Shaping a helical minibinder against a VapC toxin

The target was a VapC family toxin from a type II toxin-antitoxin system of Micrococcales. Its binding site was a largely helical surface, with nonpolar side chains interspersed among loops and charged residues.

Target sequence: MNLLLDTHVLIWVRAGDPRLPDHFRTAIAEPTNKKFISAITAAEIAVKTTVGKLQAPAEITRSLEHLGFDELPFTHQHAQVLASLPLLHRDPFDRMLIAQALADDLTFLSVDSAVHQYKVKLLHP

The binder had 85 residues and met this site with two helices.

Starting sequence: GEEESAEEEEEKYERSNSSEEDLLRLEIQFAKYASGYLDLFAEYKKADHGDPEAKKKLEEQLKIIEEKMEEIMKLMDEYEKAEEQ

This is the structural model for those sequences.
Amino acid sequence: MNLLLDTHVLIWVRAGDPRLPDHFRTAIAEPTNKKFISAITAAEIAVKTTVGKLQAPAEITRSLEHLGFDELPFTHQHAQVLASLPLLHRDPFDRMLIAQALADDLTFLSVDSAVHQYKVKLLHP
Amino acid sequence: GEEESAEEEEEKYERSNSSEEDLLRLEIQFAKYASGYLDLFAEYKKADHGDPEAKKKLEEQLKIIEEKMEEIMKLMDEYEKAEEQ
């Protein structure tokens, strides 16, 4: 499977947070699965959580390297899917991630129930 | 007349555009700045050890991008809150 983690899932993985569902933990730990973190997630964290700017991008880069995750850039094709995405969900960052997952046929790891309104691949127990 | 019709059409147009079309535009703008941000940071880190002028230029570019992303994020948050009402 090719996995795309939402922002909360990434934060929980980094922190070892017990809120991370067991089936997500199992899928992320599976060596044959590819795991992606969106450039959108990296940017969101960089601007929301940094008191001193430029510290967040360093921490995100180290996390990608240590956890074996790949950064997923936001492309023109992702923008085309986003432009056609219905406004069913209020979080613009999740909408951008859902557009990427639909365009690239990725399995989206999110616990937000609002995501079920989209025809995106989700990881079920 | 036509001025009244144009005013009514402009009001409806502005309301529609400030809802869906403006949010999409903000989302695309944010994504543009987010793309390549960590790559630019990697260049900044390389310069940290060798070229103080290059480091300073890259730091300024990174700060400008971060400020633009913050501004866009605040506008997107305003649209999200407005839809909750």
């Amino acid at each position: 499977m090719n996995l795309l983690l939402d922002t909360h899932v990434l934060i929980w993985v980094r922190a070892g947070d017990p809120r991370l569902p067991d089936h997500f933990r199992t899928a992320i730990a599976e060596p044959t699965n590819k795991k992606f973190i969106s450039a959108i997630t990296a940017a969101e964290i960089a601007v929301k959580t940094t008191v001193g700017k430029l510290q967040a991008p360093a921490e995100i880069t180290r996390s990608l390297e240590h956890l074996g995750f790949d950064e997923l850039p936001f492309t023109h094709q992702h923008a085309q899917v986003l432009a056609s995405l219905p406004l069913l969900h209020r979080d613009p960052f999740d909408r951008m991630l859902i557009a990427q997952a639909l365009a690239d046929d990725l399995t989206f790891l999110s616990v937000d129930s609002a995501v079920h309104q989209y025809k995106v691949k989700l990881l079920h127990p | 007349g036509e001025e009244e019709s144009a005013e009514e059409e402009e009001e409806k147009y502005e309301r529609s555009n400030s809802s869906e079309e403006d949010l999409l535009r903000l989302e695309i703008q944010f994504a543009k700045y987010a793309s390549g941000y960590l790559d630019l940071f990697a260049e900044y880190k390389k310069a940290d050890h060798g070229d103080p002028e290059a480091k300073k230029k890259l730091e300024e570019q990174l700060k400008i991008i971060e400020e633009k992303m913050e501004e866009i994020m605040k506008l997107m948050d305003e649209y999200e809150k407005a839809e909750e009402q």

All structures and binding changes here were computed by a model, and none was measured. Each round made substitutions in the current lead, the best binder so far, beginning with this starting design. Substituted residues always belong to the binder, and the partners they touch belong to the target.

Round one changed tyrosine 37 to alanine, glutamate 66 to aspartate, methionine 76 to phenylalanine and glutamate 80 to valine. In that order, the originals touched target Ala46 and Pro57; Lys53; Pro92 and Phe93; and Arg90. The set was predicted to diminish binding. The binder sat differently, with Asp66 salt-bridged to Lys53, Phe76 against the loop from Leu87 to Arg90, and Ala37 and Val80 disengaged. The new contacts apparently failed to replace the old ones.

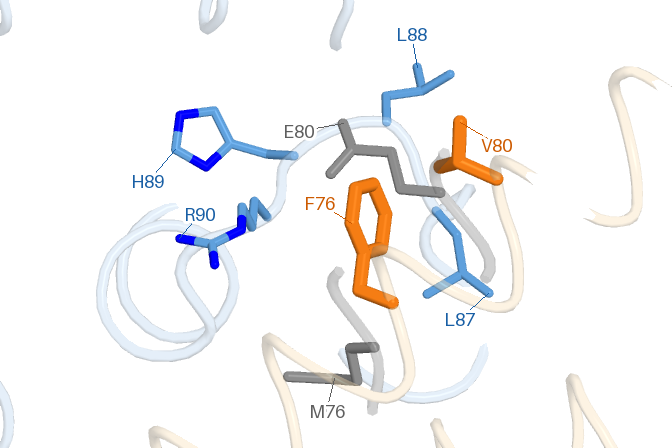
Methionine 76 to phenylalanine and glutamate 80 to valine near target Leu87 to Arg90, with the old binder overlaid on the new pose (old side chains gray, new orange, target blue). Only one of the repeated predictions is pictured each time, with dashes for its possible hydrogen bonds; the discussion ignores those that don't recur across predictions.

Round two tried serine 35 to valine and glutamate 80 to aspartate. The serine hydrogen-bonded to the backbone of target Phe74, and the glutamate lay against Arg90. Predicted binding diminished. Val35 touched Phe74 but had no side-chain group for that bond, while the shorter Asp80 hardly reached Arg90. Either loss could have mattered.

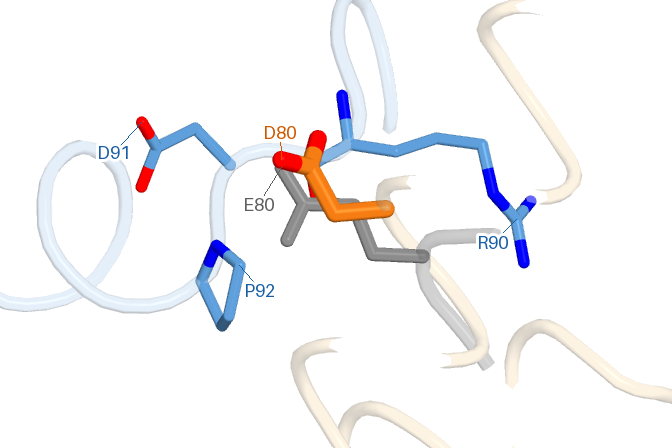
Glutamate 80 to aspartate beside target Arg90, Asp91 and Pro92.

Next came tyrosine 44 to glutamate, replacing a ring that rested on target Leu54. This was predicted to diminish binding. Glu44 found no lasting partner, and binder Tyr37 and Leu38 lost Pro57. A charged side chain was probably a poor substitute against a nonpolar surface.

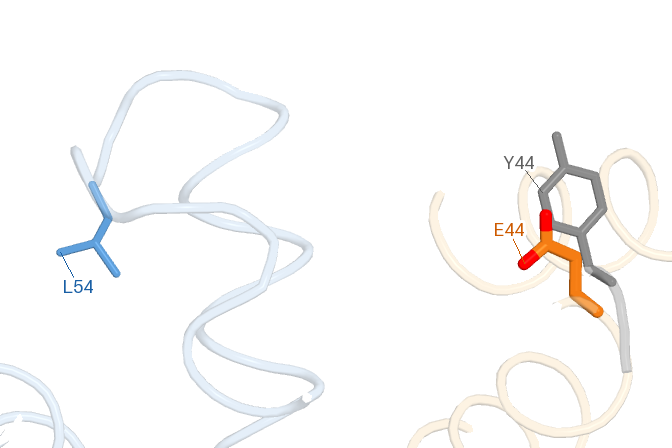
Tyrosine 44 to glutamate beside target Leu54.

Round four changed serine 35 to asparagine, at the hydrogen bond to target Phe74. The substitution was predicted to boost binding, and this design became the current lead. Asn35 kept the backbone bond while nestling against Pro73 and Phe74. Its longer amide seemingly supplied both bonding and surface contact, outweighing a lost salt bridge between binder Glu70 and target Lys53.

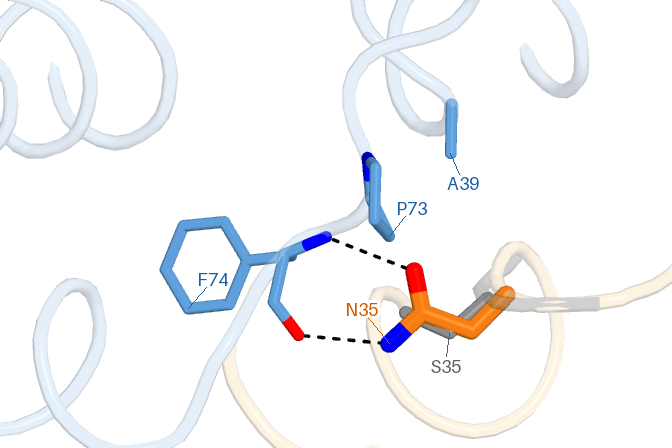
Serine 35 to asparagine among target Ala39, Pro73 and Phe74.

Round five combined glutamate 20 to glutamine, glutamate 27 to lysine, methionine 73 to phenylalanine and tyrosine 79 to phenylalanine. Glu20 touched target Leu87, Glu27 formed a salt bridge with Arg95, Met73 met Val47, Lys48 and Phe93, and Tyr79 grazed Arg90. Modelled binding diminished sharply, and the binder could not be placed reliably. Repulsion between Lys27 and target Arg95 was plausible, though never tested alone.

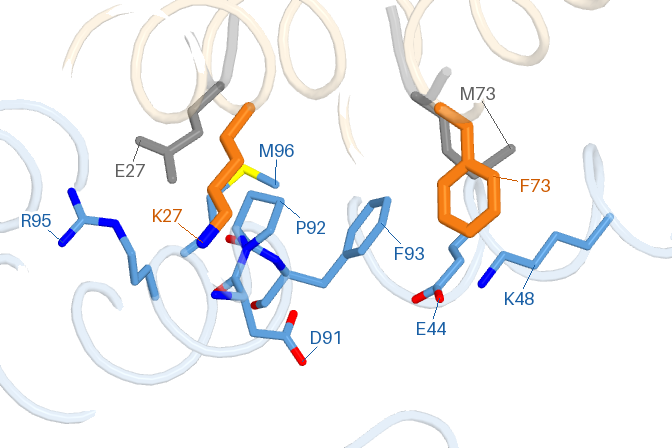
Methionine 73 to phenylalanine and glutamate 27 to lysine, overlaid on the earlier pose near target Lys48, Phe93 and Arg95.

Round six changed glutamate 66 to phenylalanine, methionine 73 to phenylalanine, methionine 76 to glutamate and glutamate 80 to serine. Glu66 skimmed target Val47 and Leu54, the methionines shared Phe93, and Glu80 touched Arg90. Together they were predicted to diminish binding greatly. Both new rings found Val47 and Ser80 bonded to the Arg90 backbone, but Glu76 kept only Pro92, and binder Tyr37 lost its packing. Placing a charge beside target Phe93 may have been costly.

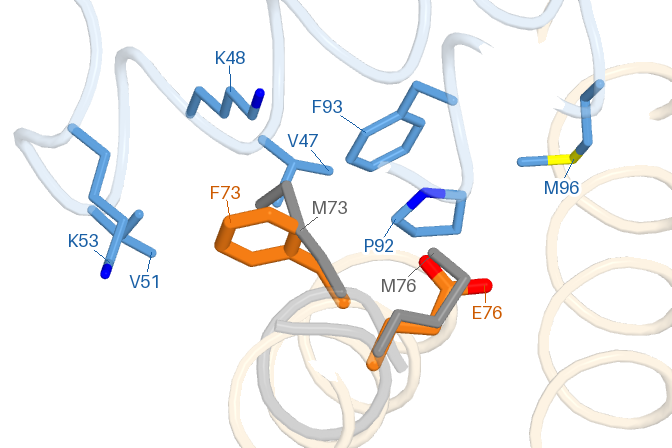
Methionine 73 to phenylalanine and methionine 76 to glutamate near target Val47, Pro92 and Phe93.

Round seven brought leucine 24 to glutamine, tyrosine 37 to histidine, glutamate 70 to leucine and glutamate 80 to leucine. Their respective target partners were Leu82 and Ala83; Ala46 and Pro57; Val47; and Arg90. Predicted binding held about level, so the current lead stayed. Gln24 bonded to the Ala83 backbone and the new leucines reached Val51 and Pro92, but His37 only brushed Ala46. Gains and losses may have cancelled.

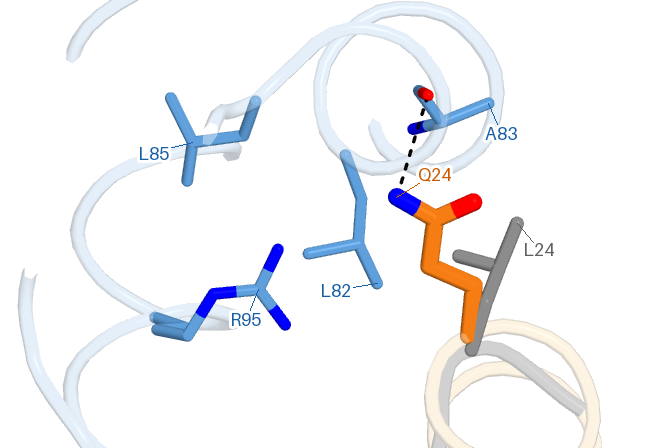
Leucine 24 to glutamine near target Leu82, Ala83 and Arg95.

In round eight, the substitutions were leucine 24 to histidine, alanine 31 to serine, leucine 38 to serine and leucine 62 to arginine. The originals lay on target Leu82 and Ala83; Phe74; Ala42, Pro57 and Glu71; and Leu54. Binding was predicted to diminish. His24 and Ser31 kept their partners, whereas Ser38 made only glancing contact and Arg62 none that lasted. Trading so much nonpolar surface for polar groups probably hurt.

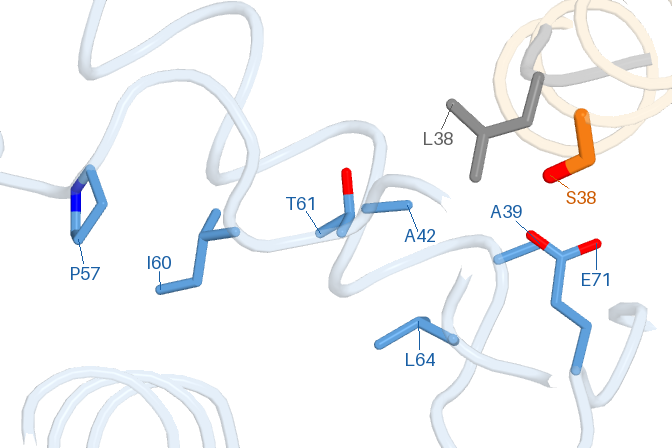
Leucine 38 to serine near target Ala39, Ala42, Pro57 and Glu71.

Round nine changed glutamate 27 to methionine, leucine 38 to phenylalanine, glutamate 66 to isoleucine and methionine 76 to isoleucine. Glu27 paired with target Arg95 amid Leu82, Pro92 and Met96, and Leu38 touched Ala42, Pro57 and Glu71. Glu66 skimmed Val47 and Leu54, while Met76 covered Pro92 and Phe93. The combination was predicted to boost binding, and all four entered the current lead. Met27 kept the same neighbors without the salt bridge, Phe38 spread onto Ser38, Ala39 and Pro73, Ile66 settled on Ala46, Val47 and Thr50, and Ile76 retained both partners. Better nonpolar matching likely helped, although no single substitution could be credited.

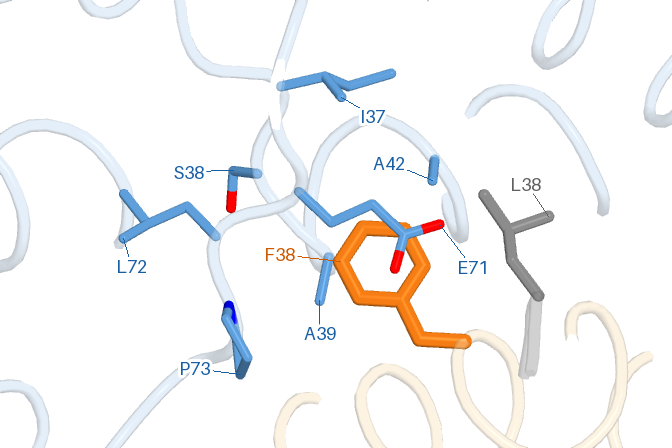
Leucine 38 to phenylalanine among target Ser38, Ala39, Ala42, Glu71 and Pro73.

Round ten tried phenylalanine 30 to leucine, tyrosine 37 to isoleucine, lysine 63 to glutamate and glutamate 84 to lysine. Phe30 sat against target Ile40, Ala43 and Phe93, and Tyr37 against Ala42 and Ala46. Lys63 grazed Gly52, and Glu84 was free. Predicted binding fell steeply. Leu30 touched only Phe93 and Met96, Ile37 moved to Ala43, and Lys84 approached the similarly charged Arg90. The missing rings, the repulsion or both could have been responsible.

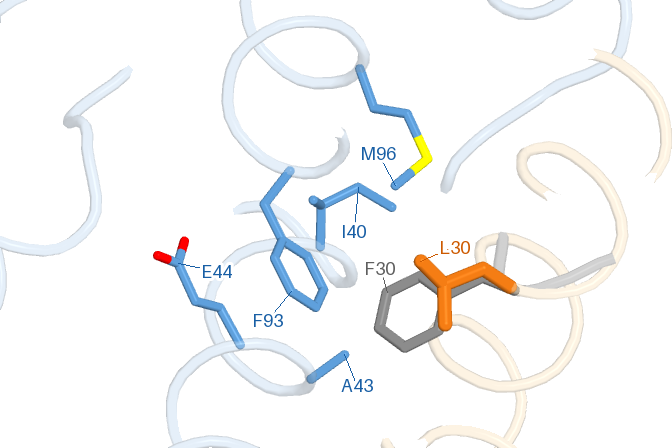
Phenylalanine 30 to leucine among target Ile40, Ala43, Phe93 and Met96.

Round eleven paired alanine 31 to glutamate with glutamate 70 to glutamine, at contacts with target Phe74 and Val47 respectively. The pair was predicted to diminish binding severely, and no dependable arrangement emerged. A long, charged residue may not have fitted where the small alanine met Phe74, though Gln70 could not be ruled out.

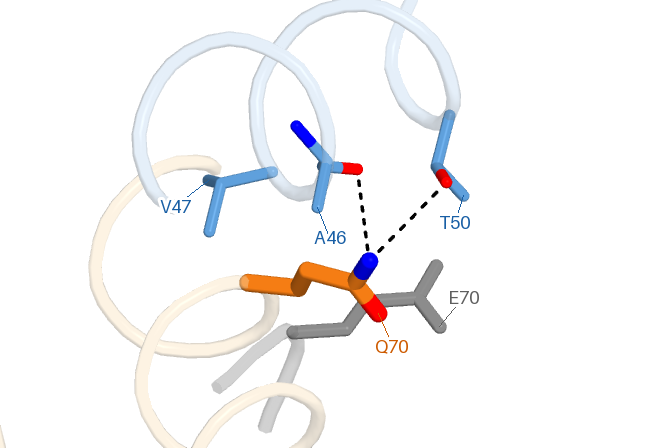
Glutamate 70 to glutamine near target Ala46, Val47 and Thr50.

Round twelve changed only asparagine 35 to leucine. The asparagine touched target Pro73 and hydrogen-bonded to Phe74. Computed binding diminished greatly, leaving the binder's placement uncertain. Leucine is similar in size but has no amide, which suggested that the polar bond mattered.

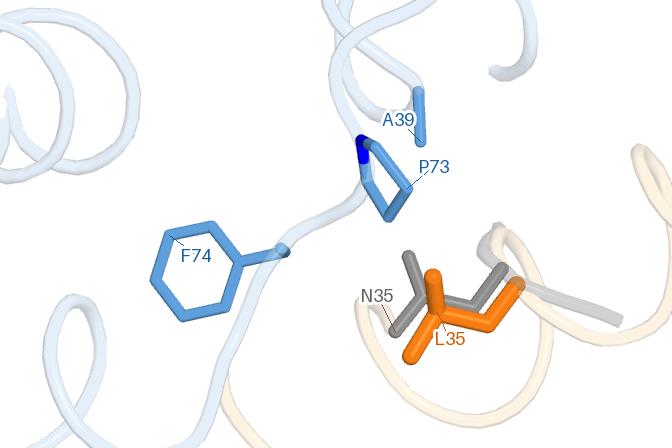
Asparagine 35 to leucine, overlaid on the earlier pose beside target Ala39, Pro73 and Phe74.

Round thirteen made glycine 36 to isoleucine, lysine 45 to isoleucine, aspartate 51 to glutamate and glutamate 84 to aspartate substitutions. Only Lys45 had a steady partner, forming a salt bridge with target Glu65. Predicted binding was essentially unchanged, and none was kept. Ile45 leaned on Arg62 and the others remained unengaged, so the bridge appeared replaceable.

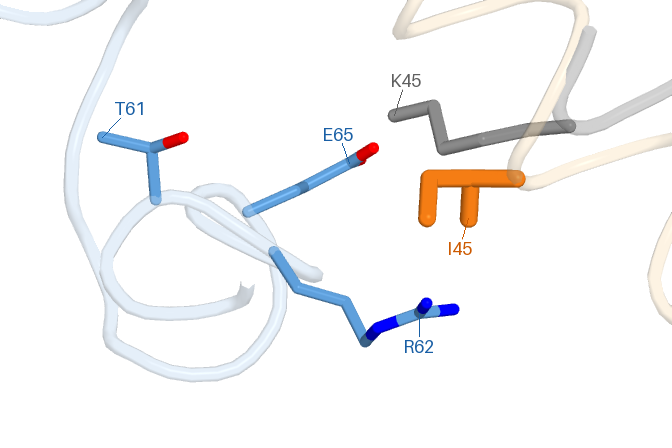
Lysine 45 to isoleucine near target Thr61, Arg62 and Glu65.

Then came phenylalanine 38 to asparagine, replacing a ring that spanned target Ser38, Ala39, Ala42, Glu71 and Pro73. Modelled binding hardly moved, and the current lead kept its phenylalanine. Asn38 touched Ala39 and hydrogen-bonded to its backbone, perhaps compensating for the lost packing.

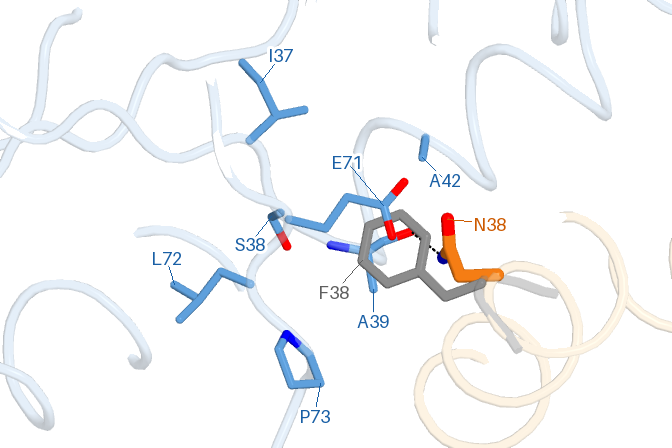
Phenylalanine 38 to asparagine among target Ala39, Ala42, Glu71 and Pro73.

Round fifteen changed leucine 24 to phenylalanine and phenylalanine 41 to leucine. Leu24 rested on target Leu82 and Ala83, and Phe41 on Ala58 and Thr61. The pair was predicted to boost binding and was carried forward. Phe24 kept the same partners, Leu41 and binder Leu62 both met Pro57, and binder Lys45 packed against Glu65. A broader ring at one end or a closer fit at the other might explain the gain.

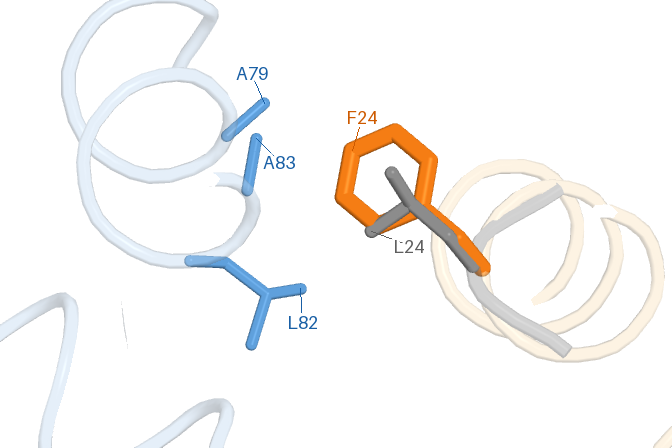
Leucine 24 to phenylalanine beside target Ala79, Leu82 and Ala83.

Round sixteen tested isoleucine 28 to threonine, at a contact with target Ala79. Binding was predicted to stay about the same, and isoleucine was retained. Thr28 scarcely reached Ala79, suggesting that this contact contributed little.

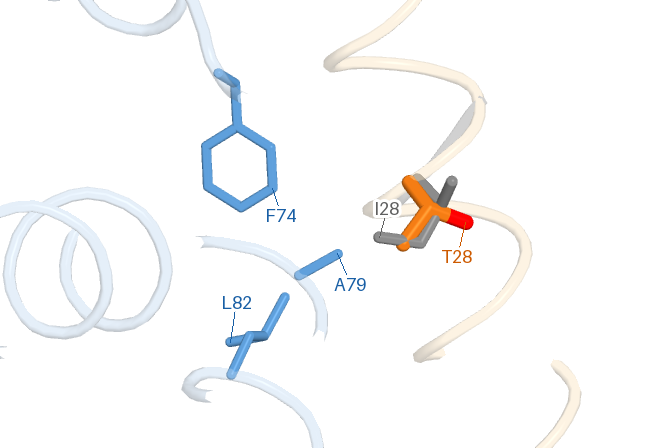
Isoleucine 28 to threonine near target Phe74, Ala79 and Leu82.

Round seventeen joined tyrosine 37 to glutamate with phenylalanine 38 to leucine. Both rings touched target Ala42, with Tyr37 also on Ala46 and Phe38 on Ser38, Ala39 and Glu71. Predicted binding diminished sharply. The binder shifted and lost its contacts with Pro57, while Glu37 only brushed Ala43 and Leu38 met Ala39, Glu71 and Pro73. Since earlier leads had carried Leu38, the charge facing alanines was the likelier cause.

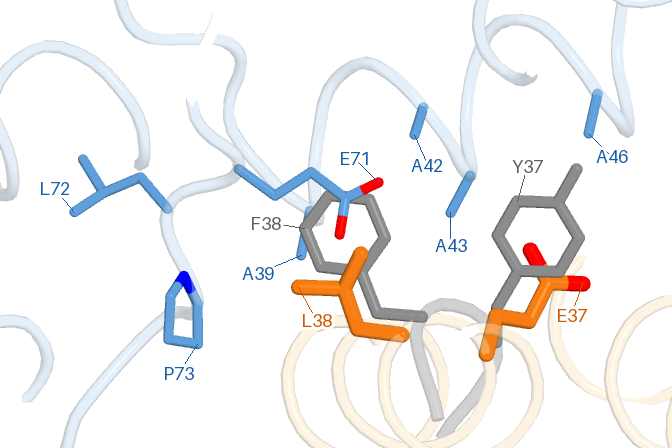
Tyrosine 37 to glutamate and phenylalanine 38 to leucine near target Ala39, Ala42, Ala46 and Glu71.

Round eighteen changed asparagine 35 to histidine, where the amide met target Pro73 and Phe74. This was predicted to diminish binding greatly. His35 preserved the backbone hydrogen bond but lost Pro73, and binder Ala34 came away from Ala39 and Ile40. The bond alone seemed insufficient, perhaps because the bulkier ring disturbed neighboring packing.

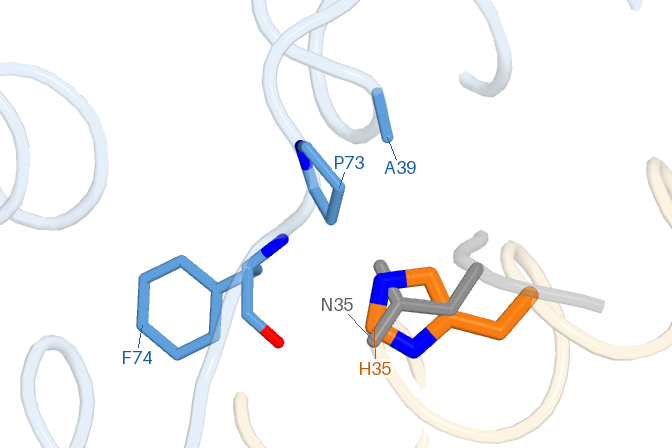
Asparagine 35 to histidine beside target Ala39, Pro73 and Phe74.

The best design overall came from round fifteen. It carried Asn35 from round four, Met27, Phe38, Ile66 and Ile76 from round nine, and then Phe24 and Leu41. It was predicted to bind far better than the start, with a confidently modelled interface.

Final sequence: GEEESAEEEEEKYERSNSSEEDLFRLMIQFAKYANGYFDLLAEYKKADHGDPEAKKKLEEQLKIIIEKMEEIMKLIDEYEKAEEQ

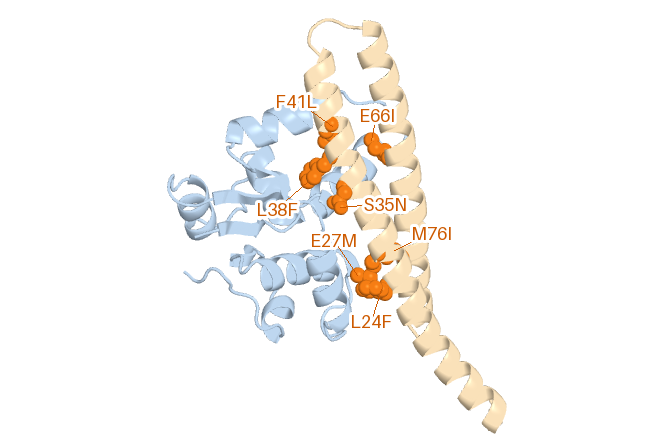
The whole final complex, with the target pale blue, the binder pale orange and side chains differing from the start as orange spheres.

So what did this target want? Most clearly, the predictions favored asparagine at binder position 35, bonding to the target's Phe74 backbone while fitting against Pro73. Around it, mostly on evidence from combined substitutions, they favored a small Ala31 against Phe74, an aromatic Phe30 against Ile40, Ala43 and Phe93, and Tyr37 over Ala42 and Ala46. Position 38 accepted either a broad ring or a hydrogen-bonding amide.

Farther out, the favored combinations were nonpolar: binder Phe24 and Met27 around target Leu82, Leu41 and Leu62 on Pro57, Ile66 and Met73 on Val47, and Ile76 on Pro92 and Phe93. Binder positions 28 and 45 appeared more forgiving. The predictions argued against leucine or histidine at 35 and glutamate at 44, and, less certainly, against lysine at 27 and glutamate at 31, 37 or 76.